Biochemist: The target is the thiamine biosynthesis protein ThiS from a Chloroflexota bacterium.

Target sequence: MLMKIKVNGKTQSFDQSVSISDLINHIKLSNTSIAIALNGKIIHQNEYHNTKLKNMDSVEIVRPVGGG

Starting antibody Fv, numbered sequentially along each chain: VH: QVQLVQSGAEVKKPGASVKVSCKASGYTLGAQTYSWVRQAPGQGIEWMGWINYDLGWTNYAQKVQGRVTMTTDRSTSTAYMDLRSLRSDDTAVYYCARELLLSRNRSGKVQYEFVWGQGTTVTVSS VL: DVVMTQSPLSLPVTLGQPASISCRSSQSLLNSNGDSDLNWFQQRPGQSPRRLIYKASNRDSGVPDRFSGSGSGTDFTLKISRVEAEDVGFYYCMQDYDEAFTFGGGTKVEIK

In silico complex, binder last:
């Protein structure tokens, strides 16, 4: 069964559940200063490995504004 | 199975531009980040940049910053690398590549595969 | 940019014997998840590169188990436990820790 999620408004397909940690490693942002919201809720870095994505989840990934 | 099929060889004069295409065929899963590298004759591999389709973000190597533009077209599953103001030292084989996210193995670990295009020879000569 | 230094530049090997290639980075590649963002690629003569190892020690899908990676932080090693004729070619390390990826200079493996 394909799982579909939105990342910054664009749909991605997976053949199984992945964590937020898996996603950011796949897109090579694990060492980049970013902020992540899952369905409107901020997910902190220490929760990435325990946060599994589900079908129809919406993920927003941004660089922090005004930070250095 | 995913294959990356690149456009054919190009011969250009100094000052021209080249646009190399990279079409993904087969069933693809995961986020779509395309990396572009090049390899001059008899030389090692040089990274040129990446484009993350899902985020719309790019990052270009310093050496080509200002001369390169990377784009994608989701409707055709094609990534593009446009290199402008060509010089003779841009003569190289250009490759696109991406990492695929595969199914977890029996131990529950996510498996990955890195797929390369076949290469596109760009020759810049006066 | 992160500088990646490989040694040796040329490695003549004997079939059936082990081989070892070293890669050193100018800064730590250890990410916040505890993995080192170091990859090894093989390029056989006339072919596109092929990834062997990711995150320092994990084999890519379909890579034979005679290839292994080790190391963490700044010092990494690729080992071939028993060299086969098909292992001839160039080997490159590459870091994807920084957003600007960089490759080592390469190591040529050839049969004595």
């Amino acid at each position: 069964m394909l799982m579909k999620i939105k990342v910054n408004g664009k749909t991605q397909s997976f053949d199984q559940s992945v964590s937020i940690s898996d996603l950011i490693n796949h897109i090579k942002l694990s060492n980049t200063s970013i902020a992540i919201a899952l369905n409107g809720k901020i997910i902190h870095q220490n929760e990435y490995h325990n946060t599994k994505l589900k079908n129809m989840d919406s993920v927003e990934i941004v660089r922090p504004v005004g930070g250095g | 199975q995913v294959q990356l099929v690149q456009s054919g060889a190009e011969v250009k004069k100094p000052g021209a531009s080249v646009k190399v295409s990279c079409k993904a065929s087969g069933y693809t899963l995961g986020a779509q980040t395309y990396s572009w590298v090049r390899q001059a004759p008899g030389q090692g591999i040089e990274w040129m940049g990446w484009i993350n389709y899902d985020l719309g973000w790019t990052n270009y190597a310093q050496k080509v910053q200002g001369r390169v533009t990377m784009t994608t077209d989701r409707s055709t599953s094609t990534a593009y690398m446009d290199l402008r103001s060509l010089r003779s030292d841009d003569t190289a084989v250009y490759y696109c590549a991406r990492e695929l996210l595969l199914s977890r193995n029996r131990s529950g670990k996510v498996q990955y595969e890195f797929v390369w295009g076949q290469g596109t020879t760009v020759t810049v000569s006066s | 940019d992160v500088v990646m230094t490989q040694s040796p530049l040329s490695l003549p090997v004997t079939l059936g014997q082990p081989a070892s290639i070293s890669c050193r980075s100018s800064q730590s590649l250890l990410n916040s998840n505890g993995d080192s963002d170091l990859n090894w690629f093989q390029q056989r003569p006339g072919q596109s590169p092929r990834r062997l190892i990711y995150k320092a020690s994990n084999r890519d899908s379909g890579v034979p188990d005679r290839f292994s990676g080790s190391g963490s932080g700044t010092d990494f090693t690729l080992k071939i436990s028993r060299v086969e004729a098909e292992d001839v070619g160039f080997y490159y390390c590459m870091q994807d820790y920084d957003e600007a990826f960089t490759f080592g200079g390469g190591t040529k493996v050839e049969i004595k």

Structural biologist: Every structure here is computed, and every verdict on binding rests on a prediction of the interface rather than a measurement.

Biochemist: What does H:A31S + H:Q32H do, in CDR-H1 of the heavy chain?

Structural biologist: Predicted binding is stronger, and this variant becomes the baseline. H:A31 offers just a backbone hydrogen bond to target H26. Serine keeps it, adds a hydrogen bond to target Q12 and packs against F14, so a small hydroxyl seems to suit this partly polar spot. Position H:32 stays marginal, grazing target H26 instead of Q12. The pose also shifts: H:L29, H:L55 and H:L101 pick up packing with target L2, V7 and D22 respectively, while H:Y53 loses K10 and H:D54 loses its hydrogen bond to Q12. With all that movement, neither edit can take sole credit.

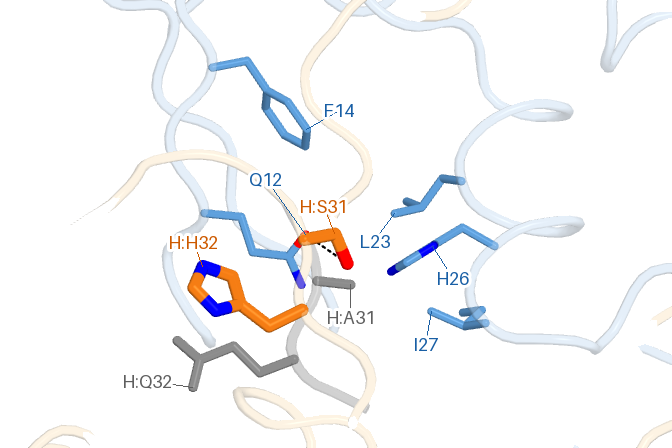
H:A31S + H:Q32H beside target Q12, F14, L23, H26 and I27, with old side chains gray, new ones orange and target residues blue. Only one of the repeated predictions is pictured each time, with dashes for its possible hydrogen bonds; some don't hold up in repeat predictions, and the text doesn't count them.

Biochemist: And H:V110L in CDR-H3, with L:E99Q in the light chain's CDR-L3?

Structural biologist: The calculation favors the pair, and both edits carry forward. H:V110 hardly reaches target D22, whereas the longer leucine packs against it. L:E99 has a hydrogen bond to target T32 and a salt bridge with R63. The neutral glutamine gives up the bridge, keeps the hydrogen bond and packs against K28. The added packing may outweigh the lost charge pair, though the two edits' shares are unknown.

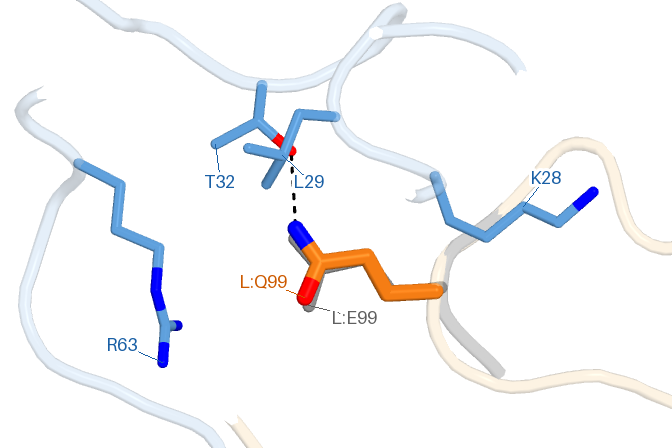
L:E99Q with target K28, L29, T32 and R63.

Biochemist: How does H:L101Y + L:S32Y fare?

Structural biologist: It is a large predicted loss. In the baseline, H:L101 in CDR-H3 nestles against target F14, D22 and H26, and L:S32 in CDR-L1 hydrogen-bonds to N25. The variant has no reliable pose, so there are no new contacts to read. Tyrosine is bulkier than either original residue and could crowd either site.

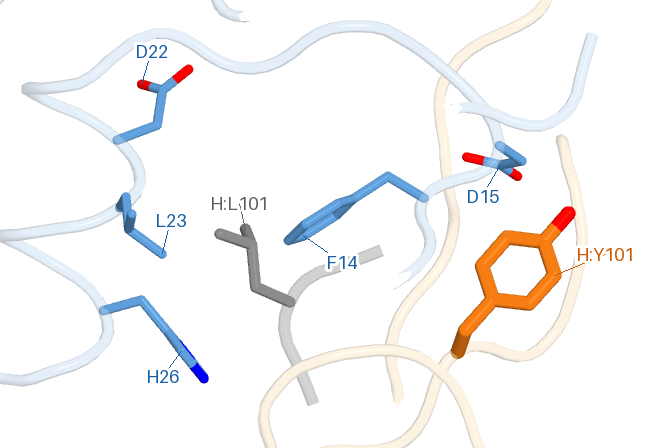
H:L101Y laid onto the baseline pose, with target F14, D15, D22, L23 and H26.

Biochemist: What about H:L101V alone?

Structural biologist: Predicted binding is far weaker, and again the complex cannot be placed with confidence. This time the result belongs to one position. Valine is hydrophobic too, but shorter and branched close to the backbone. I infer that leucine's reach and shape matter for meeting the rings of target F14 and H26.

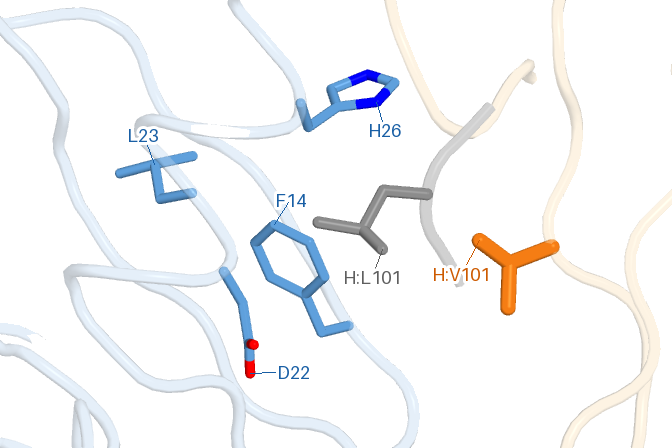
H:L101V laid onto the baseline pose, with target F14, D22, L23 and H26.

Biochemist: Take H:N59Y + H:L101Q.

Structural biologist: The calculation strongly disfavors it and finds no dependable binding geometry. H:N59, in CDR-H2, has no stable target contact to lose. Glutamine at H:101 has roughly leucine's reach but brings a polar amide against the aromatic patch. The tyrosine may contribute, yet larger, smaller and polar replacements for H:L101 all appear in heavy losses, which suggests a close hydrophobic fit.

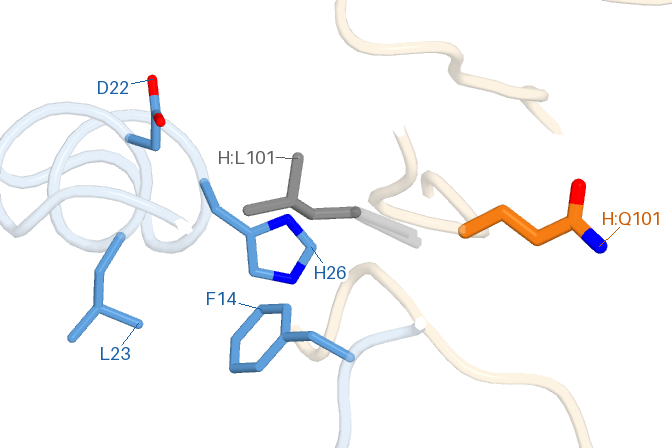
H:L101Q with target F14, D22, L23 and H26.

Biochemist: What happens with H:S103G, further along CDR-H3?

Structural biologist: That edit is predicted to boost binding, and it joins the baseline. The serine hydrogen-bonds to target D15 and packs against Q16, while glycine only brushes Q16, S17 and V18. However, nearby H:N105 gains a backbone hydrogen bond to Q16. Glycine allows backbone angles that other residues resist, so the loop may settle better against this stretch of target, repaying the lost side chain.

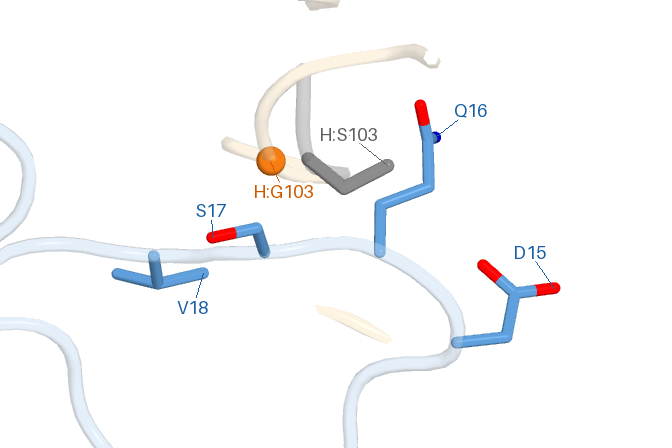
H:S103G with target D15, Q16, S17 and V18.

Biochemist: And H:L100A + H:R104I + L:D96E?

Structural biologist: Together they are predicted to diminish binding sharply. H:R104 packs against target D22 and forms a salt bridge with it. Isoleucine loses both, keeping only the backbone-to-backbone hydrogen bond with S17. Position H:100 grazes target H26 either way, and glutamate at L:96 retains aspartate's packing, salt bridge and backbone hydrogen bond with K28. Elsewhere, H:L101 gains packing with target V18 and L:K55 no longer sits near the like-charged K28, but that is not enough. Losing arginine's hold on D22 is the likeliest cause, although it is not isolated.

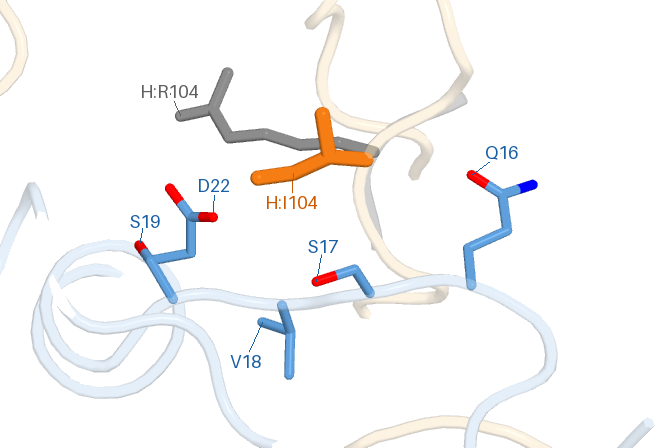
H:R104I with target Q16, S17, V18, S19 and D22.

Biochemist: What comes of H:T33I + H:R106P?

Structural biologist: Predicted binding is about the same, so the baseline stands. In CDR-H1, H:T33 hydrogen-bonds to target H26, and isoleucine replaces that bond with packing against H26 and I27, possibly an even trade. Position H:106, in CDR-H3, has no lasting target contact as arginine or proline.

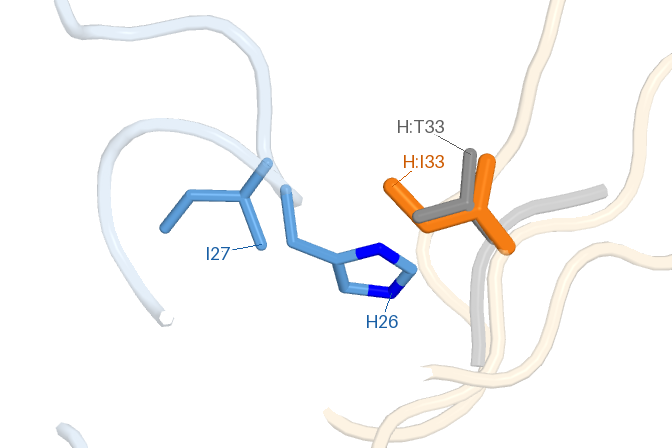
H:T33I with target H26 and I27.

Biochemist: How about L:S36N?

Structural biologist: The calculation is essentially indifferent, and the edit is not kept here. Neither serine nor asparagine at this CDR-L1 position engages the target steadily, which fits the flat result.

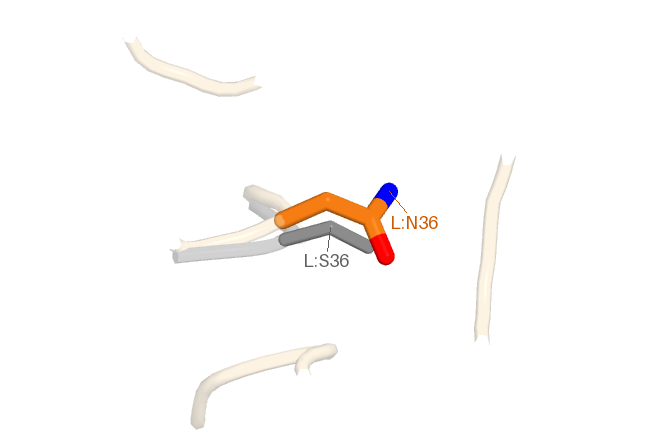
L:S36N, with no target residue close enough to be drawn.

Biochemist: And H:R106P + L:D35Y?

Structural biologist: There is no appreciable predicted change, and the baseline stays. The variant removes a positive charge from CDR-H3 and a negative one from CDR-L1, but neither site holds a target contact before or after. Even drastic chemistry seems tolerated at these two positions.

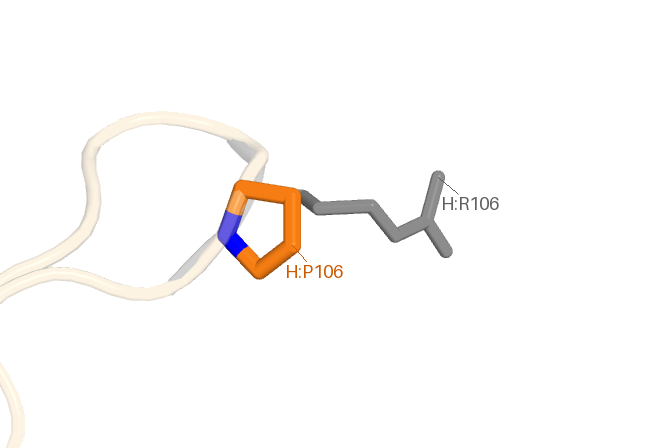
H:R106P, with no target residue near enough to appear.

Biochemist: What does the calculation make of H:N52F + H:L100N?

Structural biologist: It disfavors them heavily. H:N52, in CDR-H2, only skims target I27, and H:L100 only skims H26. The variant yields no trustworthy pose, and those faint contacts do not explain why. A phenyl ring might not fit at H:52, or either edit might reshape its loop.

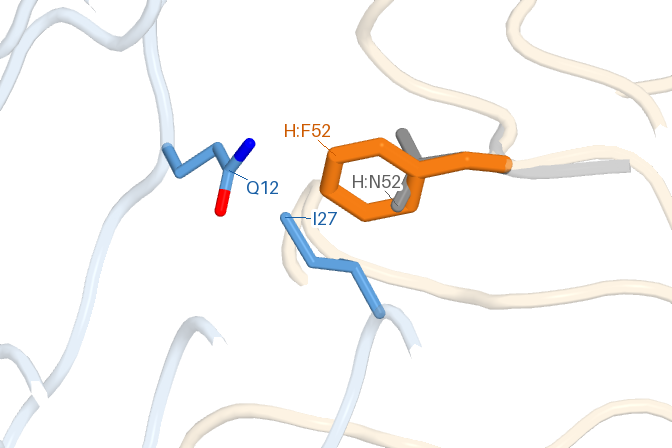
H:N52F laid onto the baseline pose, with target Q12 and I27.

Biochemist: What about H:L102V + L:D96W?

Structural biologist: Predicted binding is much weaker, with no convincing placement of the antibody. H:L102 lies lightly against target F14, Q16 and V18. L:D96, in CDR-L3, grips K28 through packing, a backbone hydrogen bond and a salt bridge. Tryptophan cannot pair with lysine's charge as a carboxylate does, and it needs far more room. That makes it the stronger suspect, though the valine right beside H:L101 is not cleared.

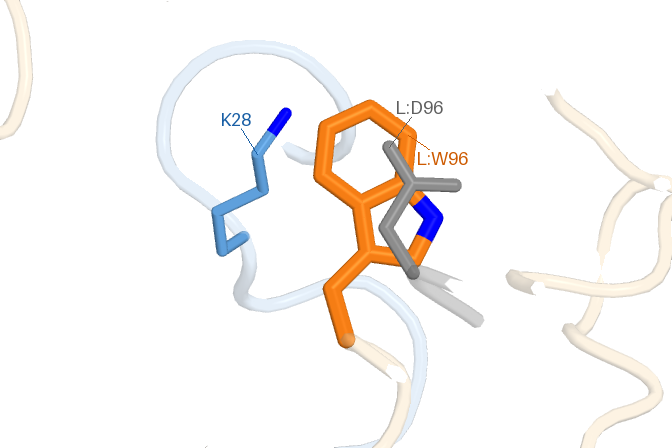
L:D96W with target K28.

Biochemist: How does H:T33I + H:L100S + L:S36N turn out?

Structural biologist: It is a predicted gain, and all three edits enter the baseline. Isoleucine at H:33 swaps the hydrogen bond to target H26 for packing against it. Serine at H:100 grazes H26 as leucine does, and L:36 still has no steady partner. H:E99 loses its packing with H26, while L:K55 is no longer close to K28, which may ease repulsion. Since H:T33I and L:S36N appear in neutral variants earlier, H:L100S or the combination may be responsible, but the contacts give no clear explanation. The result does show that H:100 need not be leucine, so the earlier losses involving it may stem from the accompanying edits.

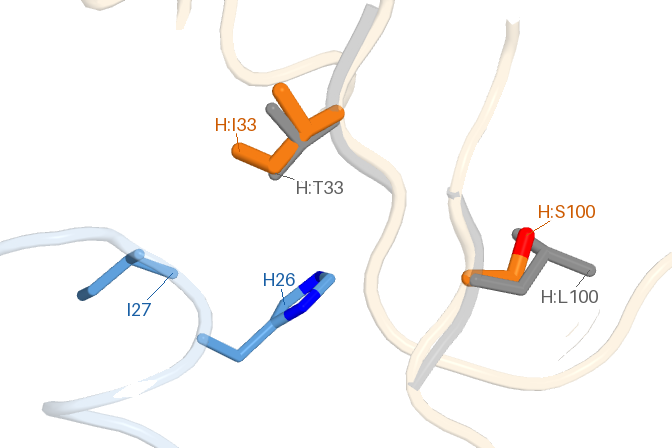
H:T33I + H:L100S with target H26 and I27.

Biochemist: And H:Y27W + H:D54S?

Structural biologist: Predicted binding holds about level, so neither is adopted. H:Y27, in CDR-H1, has only a glancing contact with target S13, and tryptophan has no steady one. In CDR-H2, serine at H:54 packs against Q12 just as aspartate does, suggesting that this contact needs no negative charge.

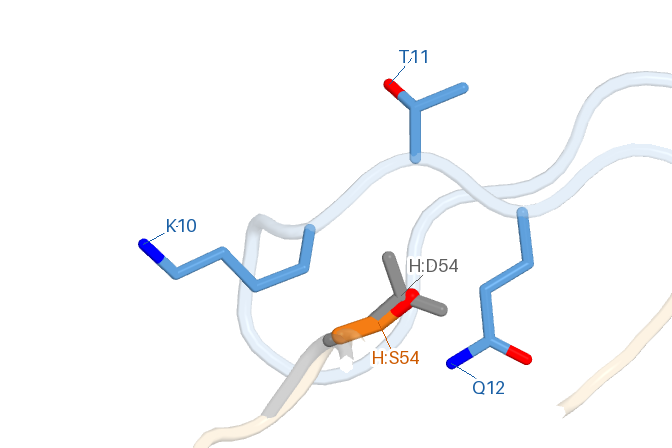
H:D54S with target K10, T11 and Q12.

Biochemist: What follows from H:Y27L + L:F101S?

Structural biologist: The calculation sees neither gain nor loss to speak of, and the baseline remains. Leucine at H:27 drops the faint contact with target S13. In CDR-L3, L:F101 packs against K28, which serine scarcely reaches, while H:E99 regains packing with H26. Either that compensates, or the phenyl ring contributes little.

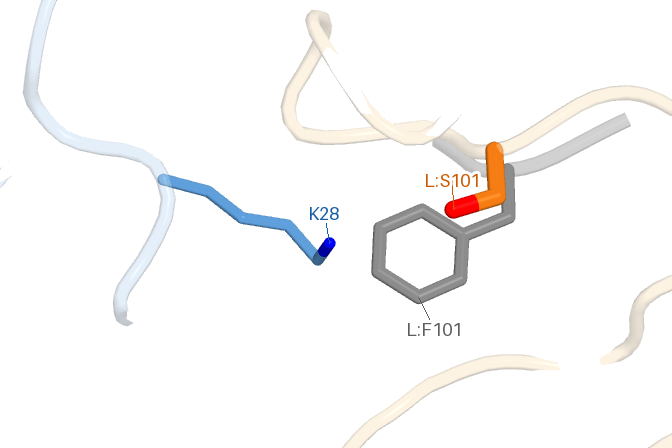
L:F101S with target K28.

Biochemist: And H:N52Q + H:L55R + L:D96E?

Structural biologist: The predicted loss is large, and no credible pose emerges. H:L55, in CDR-H2, packs against target V7 and K10, so arginine would put a positive charge beside a hydrophobic residue and a lysine. Glutamine lengthens H:52, which lies just within reach of I27. Glutamate at L:96 can keep the K28 contacts, as seen earlier, but both variants containing it fare badly, so it is not shown to be harmless. Any of the three could contribute.

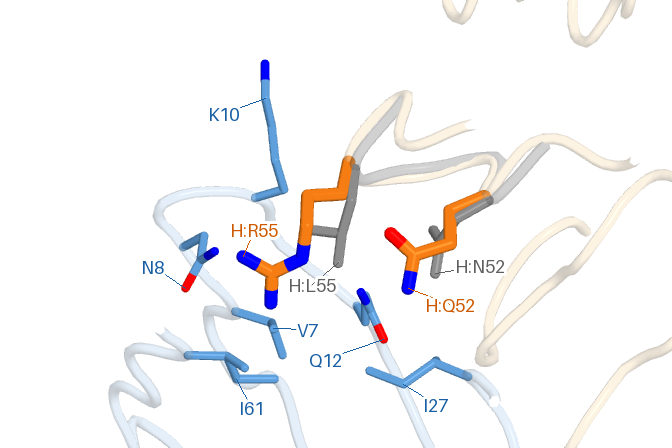
H:L55R + H:N52Q laid onto the baseline pose, with target V7, N8, K10, Q12, I27 and I61.

Biochemist: Which design comes out best overall?

Structural biologist: The one carrying H:A31S + H:Q32H + H:T33I + H:L100S + H:S103G + H:V110L + L:S36N + L:E99Q. Its predicted binding is far stronger than the starting design's, and its interface is modelled with confidence.

Its sequence is: VH: QVQLVQSGAEVKKPGASVKVSCKASGYTLGSHIYSWVRQAPGQGIEWMGWINYDLGWTNYAQKVQGRVTMTTDRSTSTAYMDLRSLRSDDTAVYYCARESLLGRNRSGKLQYEFVWGQGTTVTVSS VL: DVVMTQSPLSLPVTLGQPASISCRSSQSLLNSNGDNDLNWFQQRPGQSPRRLIYKASNRDSGVPDRFSGSGSGTDFTLKISRVEAEDVGFYYCMQDYDQAFTFGGGTKVEIK

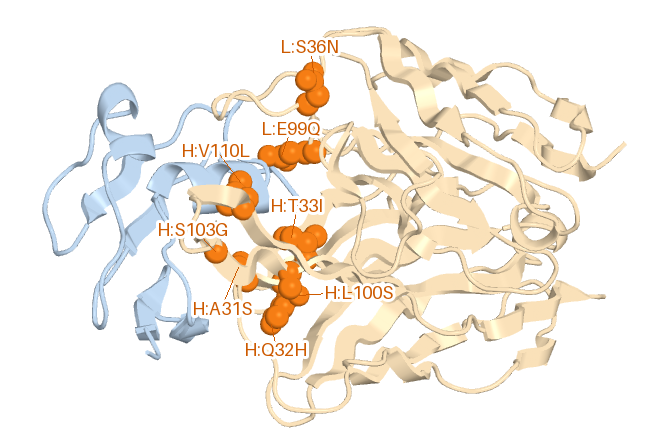
The whole final complex, with the target pale blue, the binder pale orange and side chains that differ from the start as orange spheres.

Biochemist: So what does this target want from a binder?

Structural biologist: The predictions favor close packing around target F14, D22 and H26. The clearest requirement is leucine at H:101, accompanied in the best design by serine at H:31, isoleucine at H:33 and leucine at H:110. They also favor glycine at H:103, where the loop meets target Q16 and S17. Complementary charges appear valuable at two sites, H:R104 against target D22 and L:D96 against K28, although neither is edited alone. At L:99, neutral glutamine serves without a salt bridge.

Around that core, H:L55 covers target V7 and K10, and H:W57 packs against L29, I61 and R63. H:L29 and H:G30 hold the region around S13, and light-chain hydrogen bonds reach S21, N25 and N31. Positions H:27, H:54, H:106, L:35, L:36 and L:101 look tolerant of the changes tried.

The predictions argue most firmly against replacing H:L101. More tentatively, they disfavor removing the charges that face target D22 and K28, enlarging H:52, or placing a positive charge at H:55.